The target was a Sigma-70 family RNA polymerase sigma factor from Nostoc.

Target sequence: MTNDWRKQLDVQLKELALKAQQHPHATNEQRIALTRLMNVIWQSGRLIHPYKGQFQLLYEDIYDEAVQNLFLYLCQNNNINKYDPERGEVITWVNMLLSKRFFPEAIPKVIGKGNEINLEDSHLENLPSSQSQPMSLSEKIIECIESDPELIFCKEHIKGHPEANFQAIAKRRYSGISWKDISAEWGIGITSLHSFYQRCLKKFTDKLQEYICI

Starting nanobody (VHH), numbered sequentially along the chain: EVQLVESGGGLVQPGGSLRLSCAASGFTLGEYSISWVRQAPGKGLEWVAVIYGYSGLTDYVDSVKGRFTISRDNAKKSLYLQMNSLRAEDTAVYYCARNSPFSLSRPSGYDVRGQGTLVTVSS

Folding the sequences together gives this model.
């Protein structure tokens, strides 16, 4: 009984990966297949947790960075074409990438952010790593929202409050500003701000994925 | 409309058992990871258990392993938390929460949760 779900899931992942390979990069068909593939992987619990029990308070930040970069890799530069169904299952391939590449690469990115606090120490092991580092998925999302290529994020706003638009809220949240402080700045209830932001995330999900996967 | 509604909370003595239910509507239950989280009085949210979408794999916080069992019935669109050998520290409001889709959320985020159901374990 439990083994049937594993075989069914592996077949589903393989079909999605092959569908993504069969469509040209940047087409809607490839984007849909890749988005579905990534969500099935994400929701299934099949991603491993490399080095669990290490890095203490930083572990989840490293893991989140690694998973975000794995998914970015899957949707860019036709990297999905590197999956070979004759050599193994999709989940085996992505877990190998996560454990052997993306988790190790994420460690200095997270530690480098911590090193910005220790500016007096110039040792090589403490050098700031924020310079020249590849952008995370979260950073790419906020860059897209800030650039607003089609001028749609800044126009979606709370009724009667053009200043309280999706772009403005997203910028504040990614900068670490609390809902309480945003509420105080604009005189808009926290519940209204949060509900509006969630509606925007749902409304713009496909557009943001399009920008990132191109 | 996506909704989660918890029920089954109540007052129970230490060592007792309770079964919480979570009714889901507006989405395909088996395609999402769903968690039980709890909030003790005056404290923050604590993750308790997850059942993963597609696979049905489960995981638990160490403090409830062997005592709590998460399950789901996709046909009834329902999620359950069977709580055995309850302790005073299990007293909390329990929420079921849907893990956010990949596209815009960090892995640990929730996009939908219910109103919660109170569990009180008291001698």
């Amino acid at each position: 009984m439990t083994n049937d779900w594993r075989k069914q899931l592996d077949v589903q992942l393989k079909e999605l990966a092959l569908k993504a390979q069969q469509h040209p990069h940047a087409t809607n068909e490839q984007r849909i297949a890749l988005t579905r593939l990534m969500n099935v992987i994400w929701q299934s619990g099949r991603l491993i947790h490399p080095y669990k029990g290490q890095f203490q308070l930083l572990y989840e930040d490293i893991y989140d960075e690694a998973v975000q970069n794995l998914f970015l890799y899957l949707c860019q530069n036709n990297n999905i074409n590197k999956y070979d169904p004759e050599r193994g299952e999709v989940i085996t391939w992505v877990n190998m990438l996560l454990s052997k590449r993306f988790f190790p690469e994420a460690i200095p990115k997270v530690i480098g952010k911590g090193n910005e606090i220790n500016l007096e120490d110039s040792h090589l092991e403490n050098l700031p790593s924020s310079q020249s580092q590849p952008m995370s998925l979260s950073e790419k999302i906020i860059e897209c929202i800030e650039s607003d290529p089609e001028l749609i994020f800044c126009k979606e706003h709370i009724k009667g409050h053009p200043e309280a638009n999706f772009q403005a809220i997203a910028k504040r949240r990614y900068s670490g500003i609390s809902w309480k402080d945003i509420s105080a700045e604009w005189g808009i209830g926290i519940t209204s701000l949060h509900s509006f932001y969630q509606r925007c995330l749902k409304k713009f999900t496909d557009k943001l994925q399009e920008y990132i996967c191109i | 409309e996506v909704q989660l509604v918890e029920s089954g909370g109540g007052l129970v003595q230490p060592g007792g058992s309770l079964r919480l239910s979570c009714a889901a509507s507006g989405f395909t239950l088996g395609e999402y990871s769903i968690s039980w989280v709890r909030q003790a009085p005056g404290k923050g949210l604590e993750w308790v258990a997850v059942i993963y979408g597609y696979s049905g794999l489960t995981d638990y916080v160490d403090s409830v392993k062997g005592r709590f069992t998460i399950s789901r019935d996709n046909a009834k669109k329902s999620l359950y938390l069977q709580m055995n050998s309850l302790r005073a520290e299990d007293t909390a409001v329990y929420y079921c929460a849907r893990n956010s889709p990949f596209s815009l959320s960090r892995p640990s985020g929730y996009d939908v949760r219910g109103q919660g159901t109170l569990v009180t374990v008291s001698s």

All structures and binding effects described here were predicted by computation, and none was measured.

## Round 1: positions 31 and 104

The binder received E to W at position 31 in CDR1 and L to I at position 104 in CDR3. E31 had formed a salt bridge with target R36, and L104 had rested against target I141 and L208. The variant's predicted grip loosened, and the starting design remained the incumbent. No reliable binding pose emerged. Losing the charge pair or altering the leucine's shape could each have contributed.

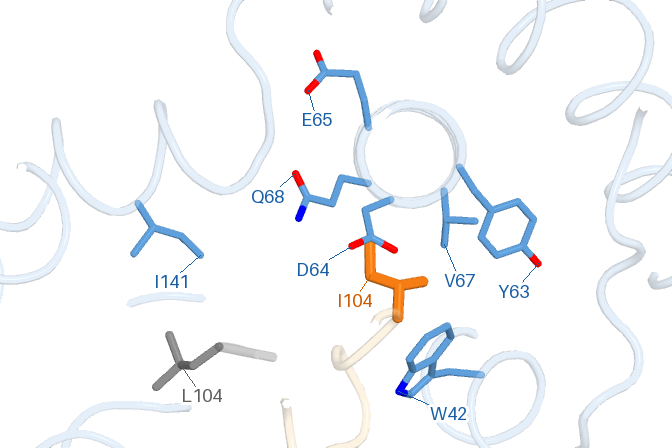
L to I at position 104, overlaid on the earlier pose, with the old side chain gray, the new one orange and target residues, including W42, Q68 and I141, blue. Throughout, dashed lines are the polar contacts of just the one model drawn; the discussion ignores those that don't recur across predictions.

## Round 2: positions 33 and 100

The changes were S to G at position 33 in CDR1 and S to A at position 100 in CDR3. S33 had hydrogen-bonded to target Q43 through both side chain and backbone, and the S100 backbone to target W42 and Q43. The pair appeared to leave predicted affinity higher and was carried forward. In a shifted pose, both new residues kept backbone bonds to Q43. The hydroxyls thus seemed dispensable, and smaller side chains may have eased the approach.

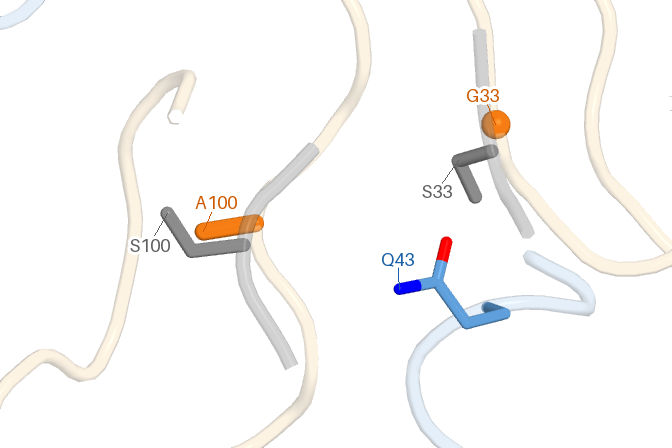
S to G at position 33 and S to A at position 100, beside target Q43.

## Round 3: position 99

N to R at position 99 replaced a CDR3 residue that only grazed target Q43. With this change, the computed verdict for binding was severe impairment, and the incumbent stood. The variant could not be placed with confidence. The long, charged side chain may have been hard to accommodate in the loop as it then was.

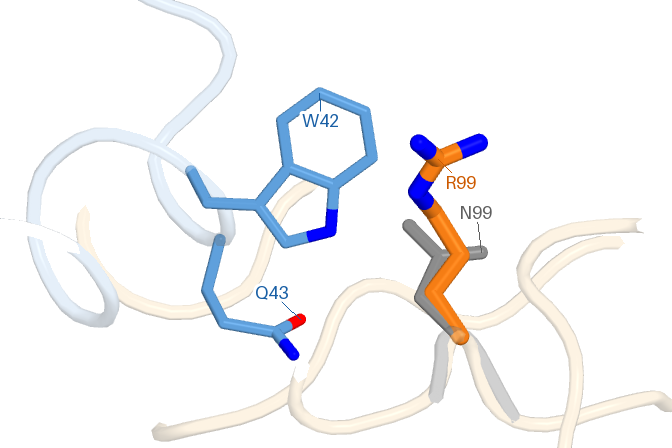
N to R at position 99, overlaid on the earlier pose near target W42 and Q43.

## Round 4: position 57

L to K at position 57 in CDR2 replaced a leucine lying against target W5. Compared with the incumbent, the variant's modelled binding was judged far worse, and it was dropped. The pose moved, and K57 hydrogen-bonded to the backbone of target G45 instead. That polar contact probably repaid little of the lost nonpolar packing against the tryptophan.

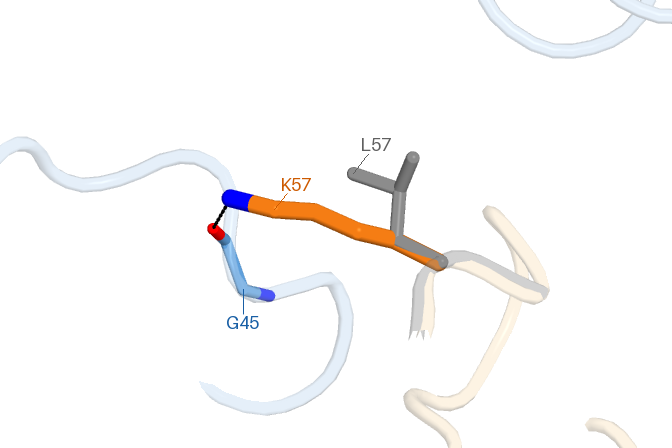
L to K at position 57 near target G45, with the old binder overlaid on the new pose.

## Round 5: positions 33 and 53

This round combined G to Q at position 33 with G to M at position 53 in CDR2. Both glycines had made backbone hydrogen bonds to target Q43. The predicted grip loosened sharply, and neither change was kept. No dependable pose was found. Added side chains plausibly obstructed the close backbone approach to Q43, although their separate effects were unresolved.

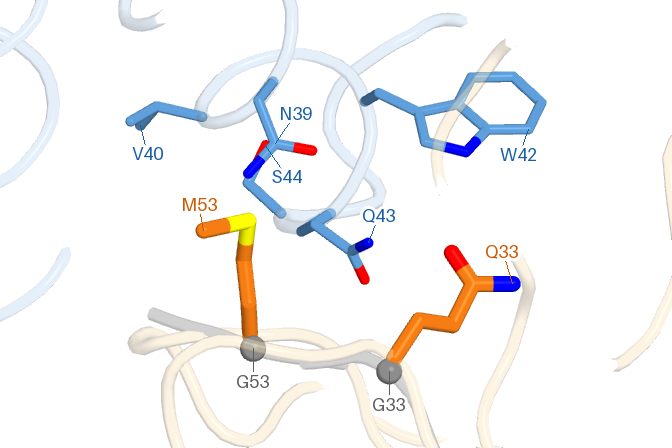
G to Q at position 33 and G to M at position 53, overlaid on the earlier pose near target V40, Q43 and S44.

## Round 6: positions 99 and 102

N to R at position 99 was paired with F to W at position 102 in CDR3. N99 had brushed target Q43, while F102 had contacted target M38, N39, W42 and F71. Together the changes seemed to raise predicted affinity, and the variant became the incumbent.

In the shifted pose, R99 lay along target W42 and Q43 and hydrogen-bonded to both. W102 retained a backbone bond to target N39 and met target W42, V67, Q68 and F71. Binder A100 gained a backbone bond to W42, while binder L104 left F71. Since the same arginine had fared badly alone, the larger ring may have seated the loop in a way that accommodated it.

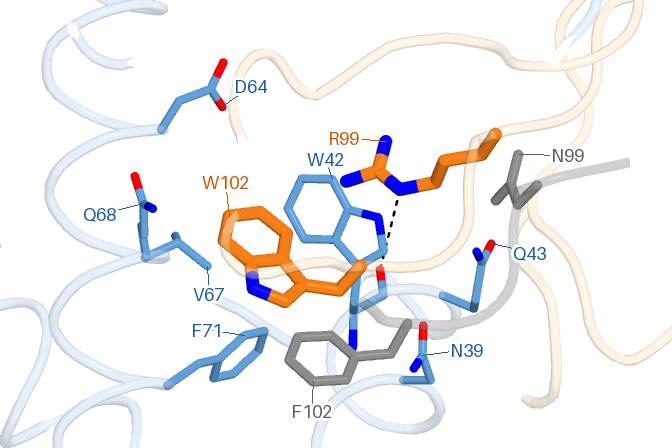
N to R at position 99 and F to W at position 102, with target N39, W42, Q43 and F71.

## Round 7: position 56

G to D at position 56 altered a CDR2 residue with no persistent target contact. The computed verdict for binding was improvement, and the change was retained. The pose adjusted, with D56 against target W5 and binder L57 reaching target R46. Fuller coverage of this patch was a plausible cause, and no salt bridge involving the aspartate appeared.

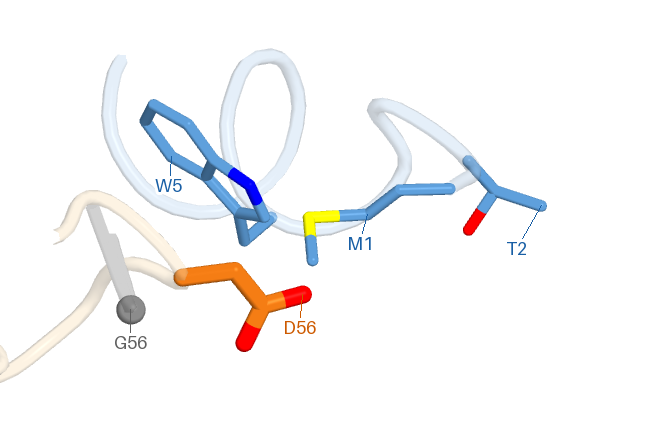
G to D at position 56 near target M1, T2 and W5, with the old binder overlaid on the new pose.

## Round 8: position 55

S to F at position 55 replaced a CDR2 serine that touched target W5 and hydrogen-bonded to the backbone of target S44. Predicted binding was judged far worse than that of the incumbent, which stayed. F55 contacted target W5, Q8 and L9, but the hydrogen bond disappeared, as did the contacts of binder D56 with target W5 and binder L57 with target R46. The bulky ring probably gained its packing at its neighbours' expense.

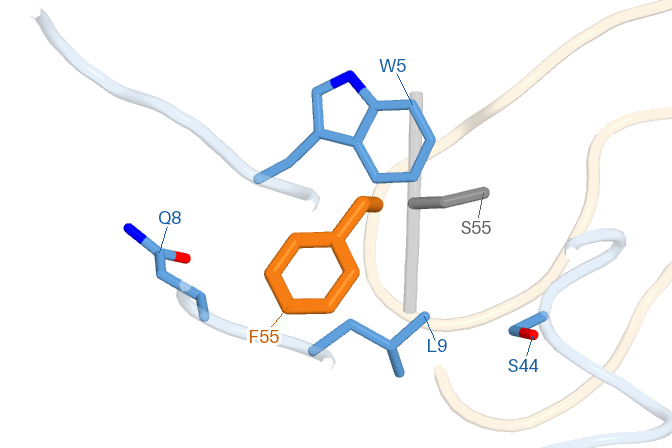
S to F at position 55, with target W5, Q8, L9 and S44.

## Round 9: positions 99 and 101

CDR3 received R to W at position 99 and P to E at position 101. R99 had hydrogen-bonded to target W42 and Q43, while P101 had lightly touched both and target N39. The modelled grip loosened, and the pair was set aside. W99 still lay against W42 and Q43 but without hydrogen bonds, and E101 met N39. The pose shifted and binder A100 lost its bond to W42, suggesting that packing could not replace the polar network.

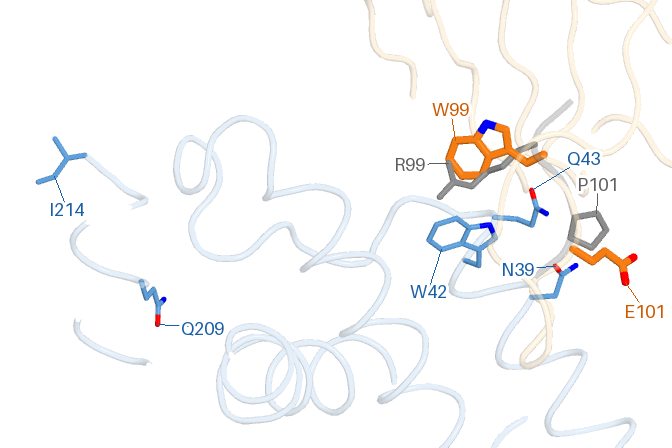
R to W at position 99 and P to E at position 101, with target N39, W42 and Q43.

## Round 10: position 53

G to F at position 53 replaced the glycine that bonded backbone to backbone with target Q43. The change appeared to leave predicted affinity much lower and was discarded. No trustworthy pose resulted. Consistent with round 5, this close approach probably left no room for a large side chain.

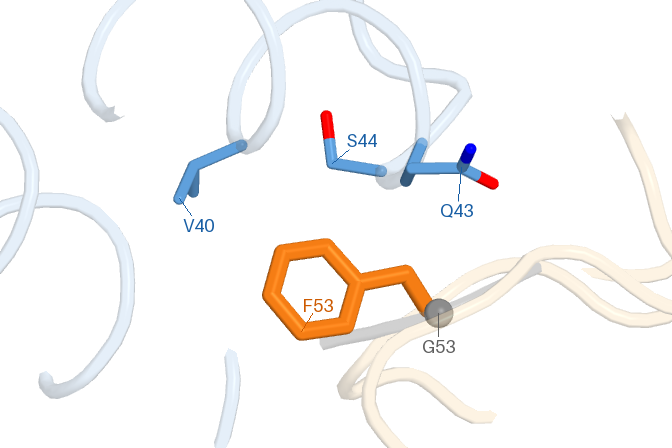
G to F at position 53, overlaid on the earlier pose near target V40, Q43 and S44.

## Round 11: positions 55 and 102

The changes were S to Y at position 55 and W to N at position 102. S55 had engaged target W5 and S44, and W102 target N39, W42 and F71. The computed verdict was severe impairment of binding, so the incumbent remained. The variant's placement was uncertain. Crowding at position 55 and loss of aromatic surface at position 102 were both plausible causes.

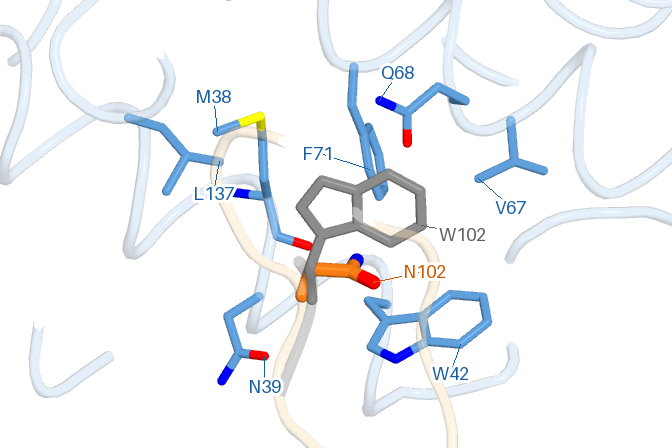
W to N at position 102, overlaid on the earlier pose near target N39, W42 and F71.

## Round 12: positions 56 and 101

D to R at position 56 accompanied P to D at position 101. D56 had rested on target W5, and P101 had skimmed target N39, W42 and Q43. Against the incumbent, modelled binding was judged far worse, and both changes were dropped. Without a reliable pose, contacts could not show whether the charge reversal or the replacement of the rigid proline mattered more.

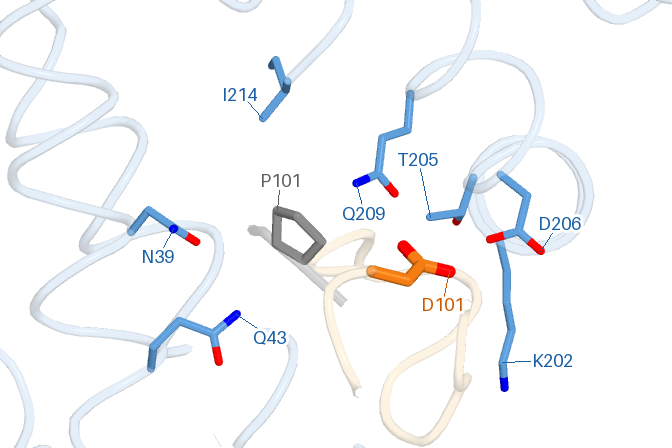
P to D at position 101, overlaid on the earlier pose near target N39, Q43 and D206.

## Round 13: positions 52 and 105

The binder received Y to L at position 52 in CDR2 and S to L at position 105 in CDR3. Y52 had covered target S44 and G45, and S105 had touched target T205. The predicted grip slackened greatly, and the incumbent was kept. No convincing pose emerged. Leucine may have been a poor substitute for the flat ring, too large for the serine's site, or both.

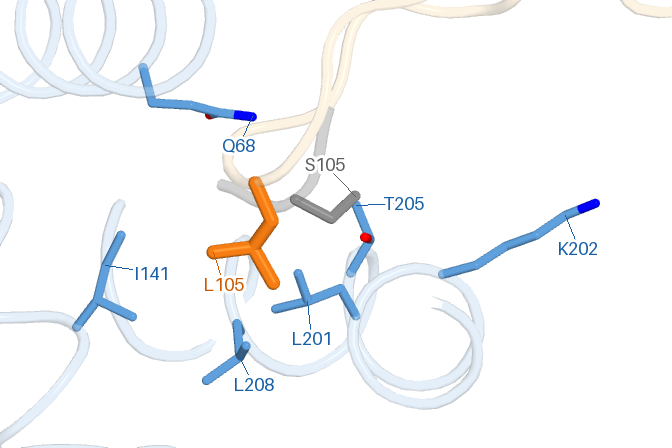
S to L at position 105, with target I141, L201, T205 and L208.

## Round 14: positions 33 and 52

G to N at position 33 was combined with Y to P at position 52. G33 had bonded to target Q43, and Y52 had lain over target S44 and G45. Computed affinity came out much lower, and the pair was rejected. In a shifted pose, N33 kept the backbone bond and packed against Q43, but P52 reached only S44. Binder S55, D56 and L57 all lost contacts, suggesting that CDR2 had been displaced, possibly by proline's backbone constraint.

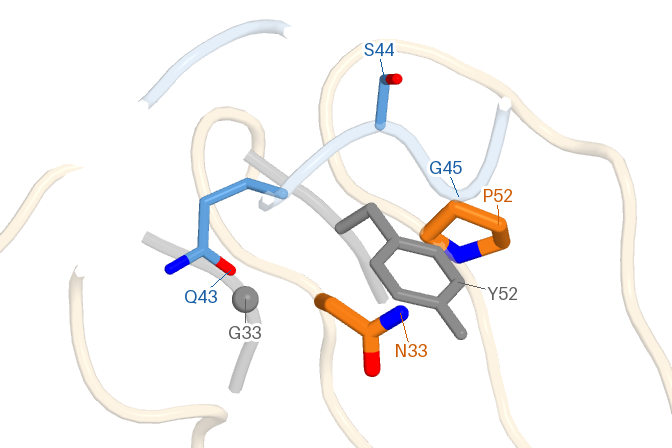
G to N at position 33 and Y to P at position 52, with target Q43, S44 and G45.

## Round 15: positions 54 and 106

The changes were Y to L at position 54 in CDR2 and R to D at position 106 in CDR3. Y54 had contacted target Q12, V40 and Q43, while R106, initially paired with target D64, no longer had a stable partner. The predicted verdict for binding was impairment, and neither change was adopted. The pose moved, L54 touched only V40, and D106 made no lasting contact. Reduced packing was a possible cause, though the charge reversal could not be excluded.

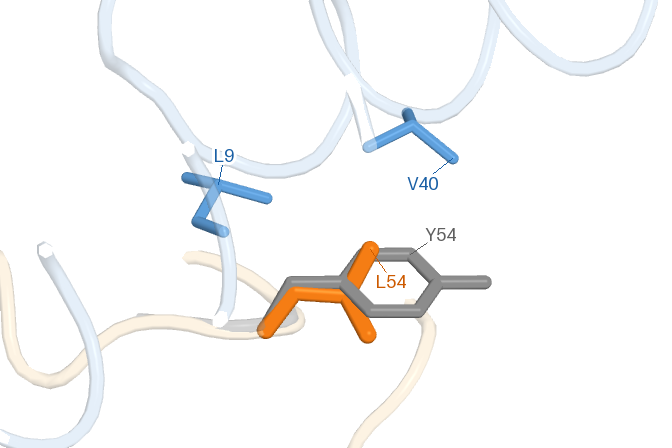
Y to L at position 54 near target L9 and V40, with the old binder overlaid on the new pose.

## Round 16: positions 32 and 55

Y to F at position 32 in CDR1 accompanied S to G at position 55. Y32 had grazed target Q43, and S55 had engaged target W5 and S44. Modelled binding was judged about equivalent to that of the incumbent, which was retained. F32 and binder Y52 settled against Q43, while G55 lost the S44 bond and scarcely reached W5. Either that bond mattered little or the new packing offset its loss.

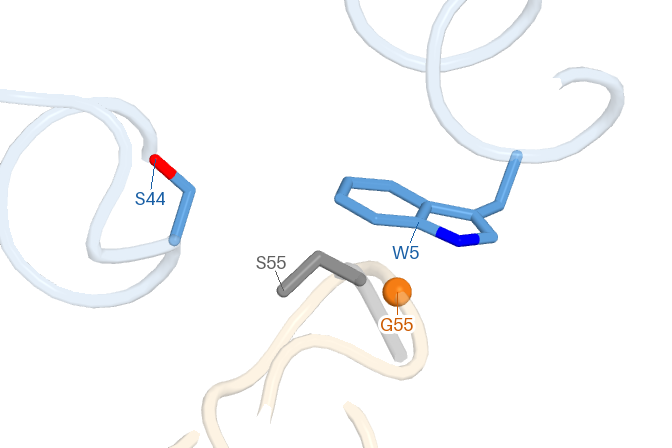
S to G at position 55, with target W5 and S44.

## Round 17: positions 54 and 99

This round paired Y to F at position 54 with R to A at position 99. Y54 had touched target Q12, V40 and Q43, and R99 had held target W42 and Q43. The predicted grip loosened greatly, and the variant was dropped. In a shifted pose, F54 kept the ring's contacts and added target R36, whereas A99 retained only a backbone bond to Q43. Loss of the arginine was the likelier cause, although it was not isolated.

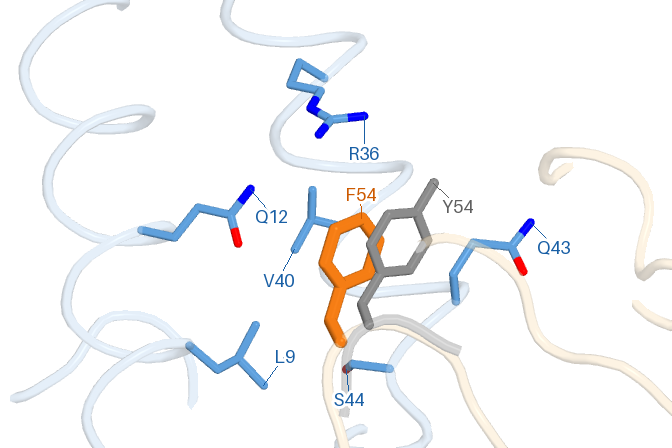
Y to F at position 54, with target Q12, R36, V40 and Q43.

## The resulting design

The best design came from round 7 and was predicted to bind far better than the start. It carried S to G at position 33, G to D at position 56, N to R at position 99, S to A at position 100 and F to W at position 102.

Final sequence: EVQLVESGGGLVQPGGSLRLSCAASGFTLGEYGISWVRQAPGKGLEWVAVIYGYSDLTDYVDSVKGRFTISRDNAKKSLYLQMNSLRAEDTAVYYCARRAPWSLSRPSGYDVRGQGTLVTVSS

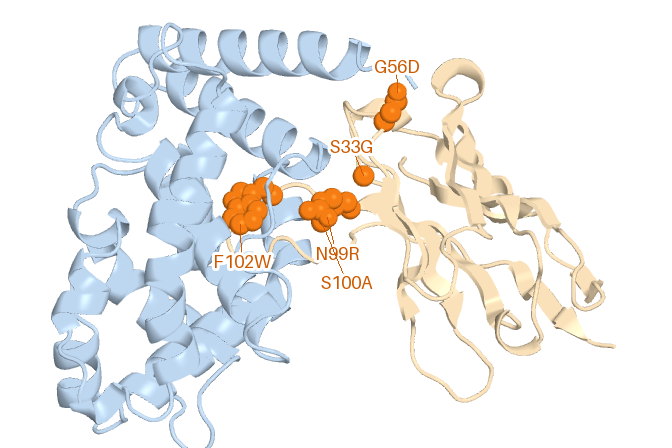
The final complex, with the target pale blue, the binder pale orange and side chains differing from the start as orange spheres.

The predictions favored a binder that brought its backbone close to target Q43, with glycine at positions 33 and 53 and alanine at 100. Around target W42, they favored a long hydrogen-bond donor at position 99 together with a large aromatic at 102, here arginine and tryptophan. In CDR2, they favored aromatic rings at 52 and 54, against target S44 and V40 respectively, and a small residue at 55, aspartate at 56 and nonpolar leucine at 57 around target W5.

The clearest things to avoid in these models were bulk at binder positions 53 and 55, lysine at 57, and arginine at 99 without tryptophan at 102. Replacing binder Y52, R99, P101 or W102 was also disfavored, although that evidence came only from paired changes.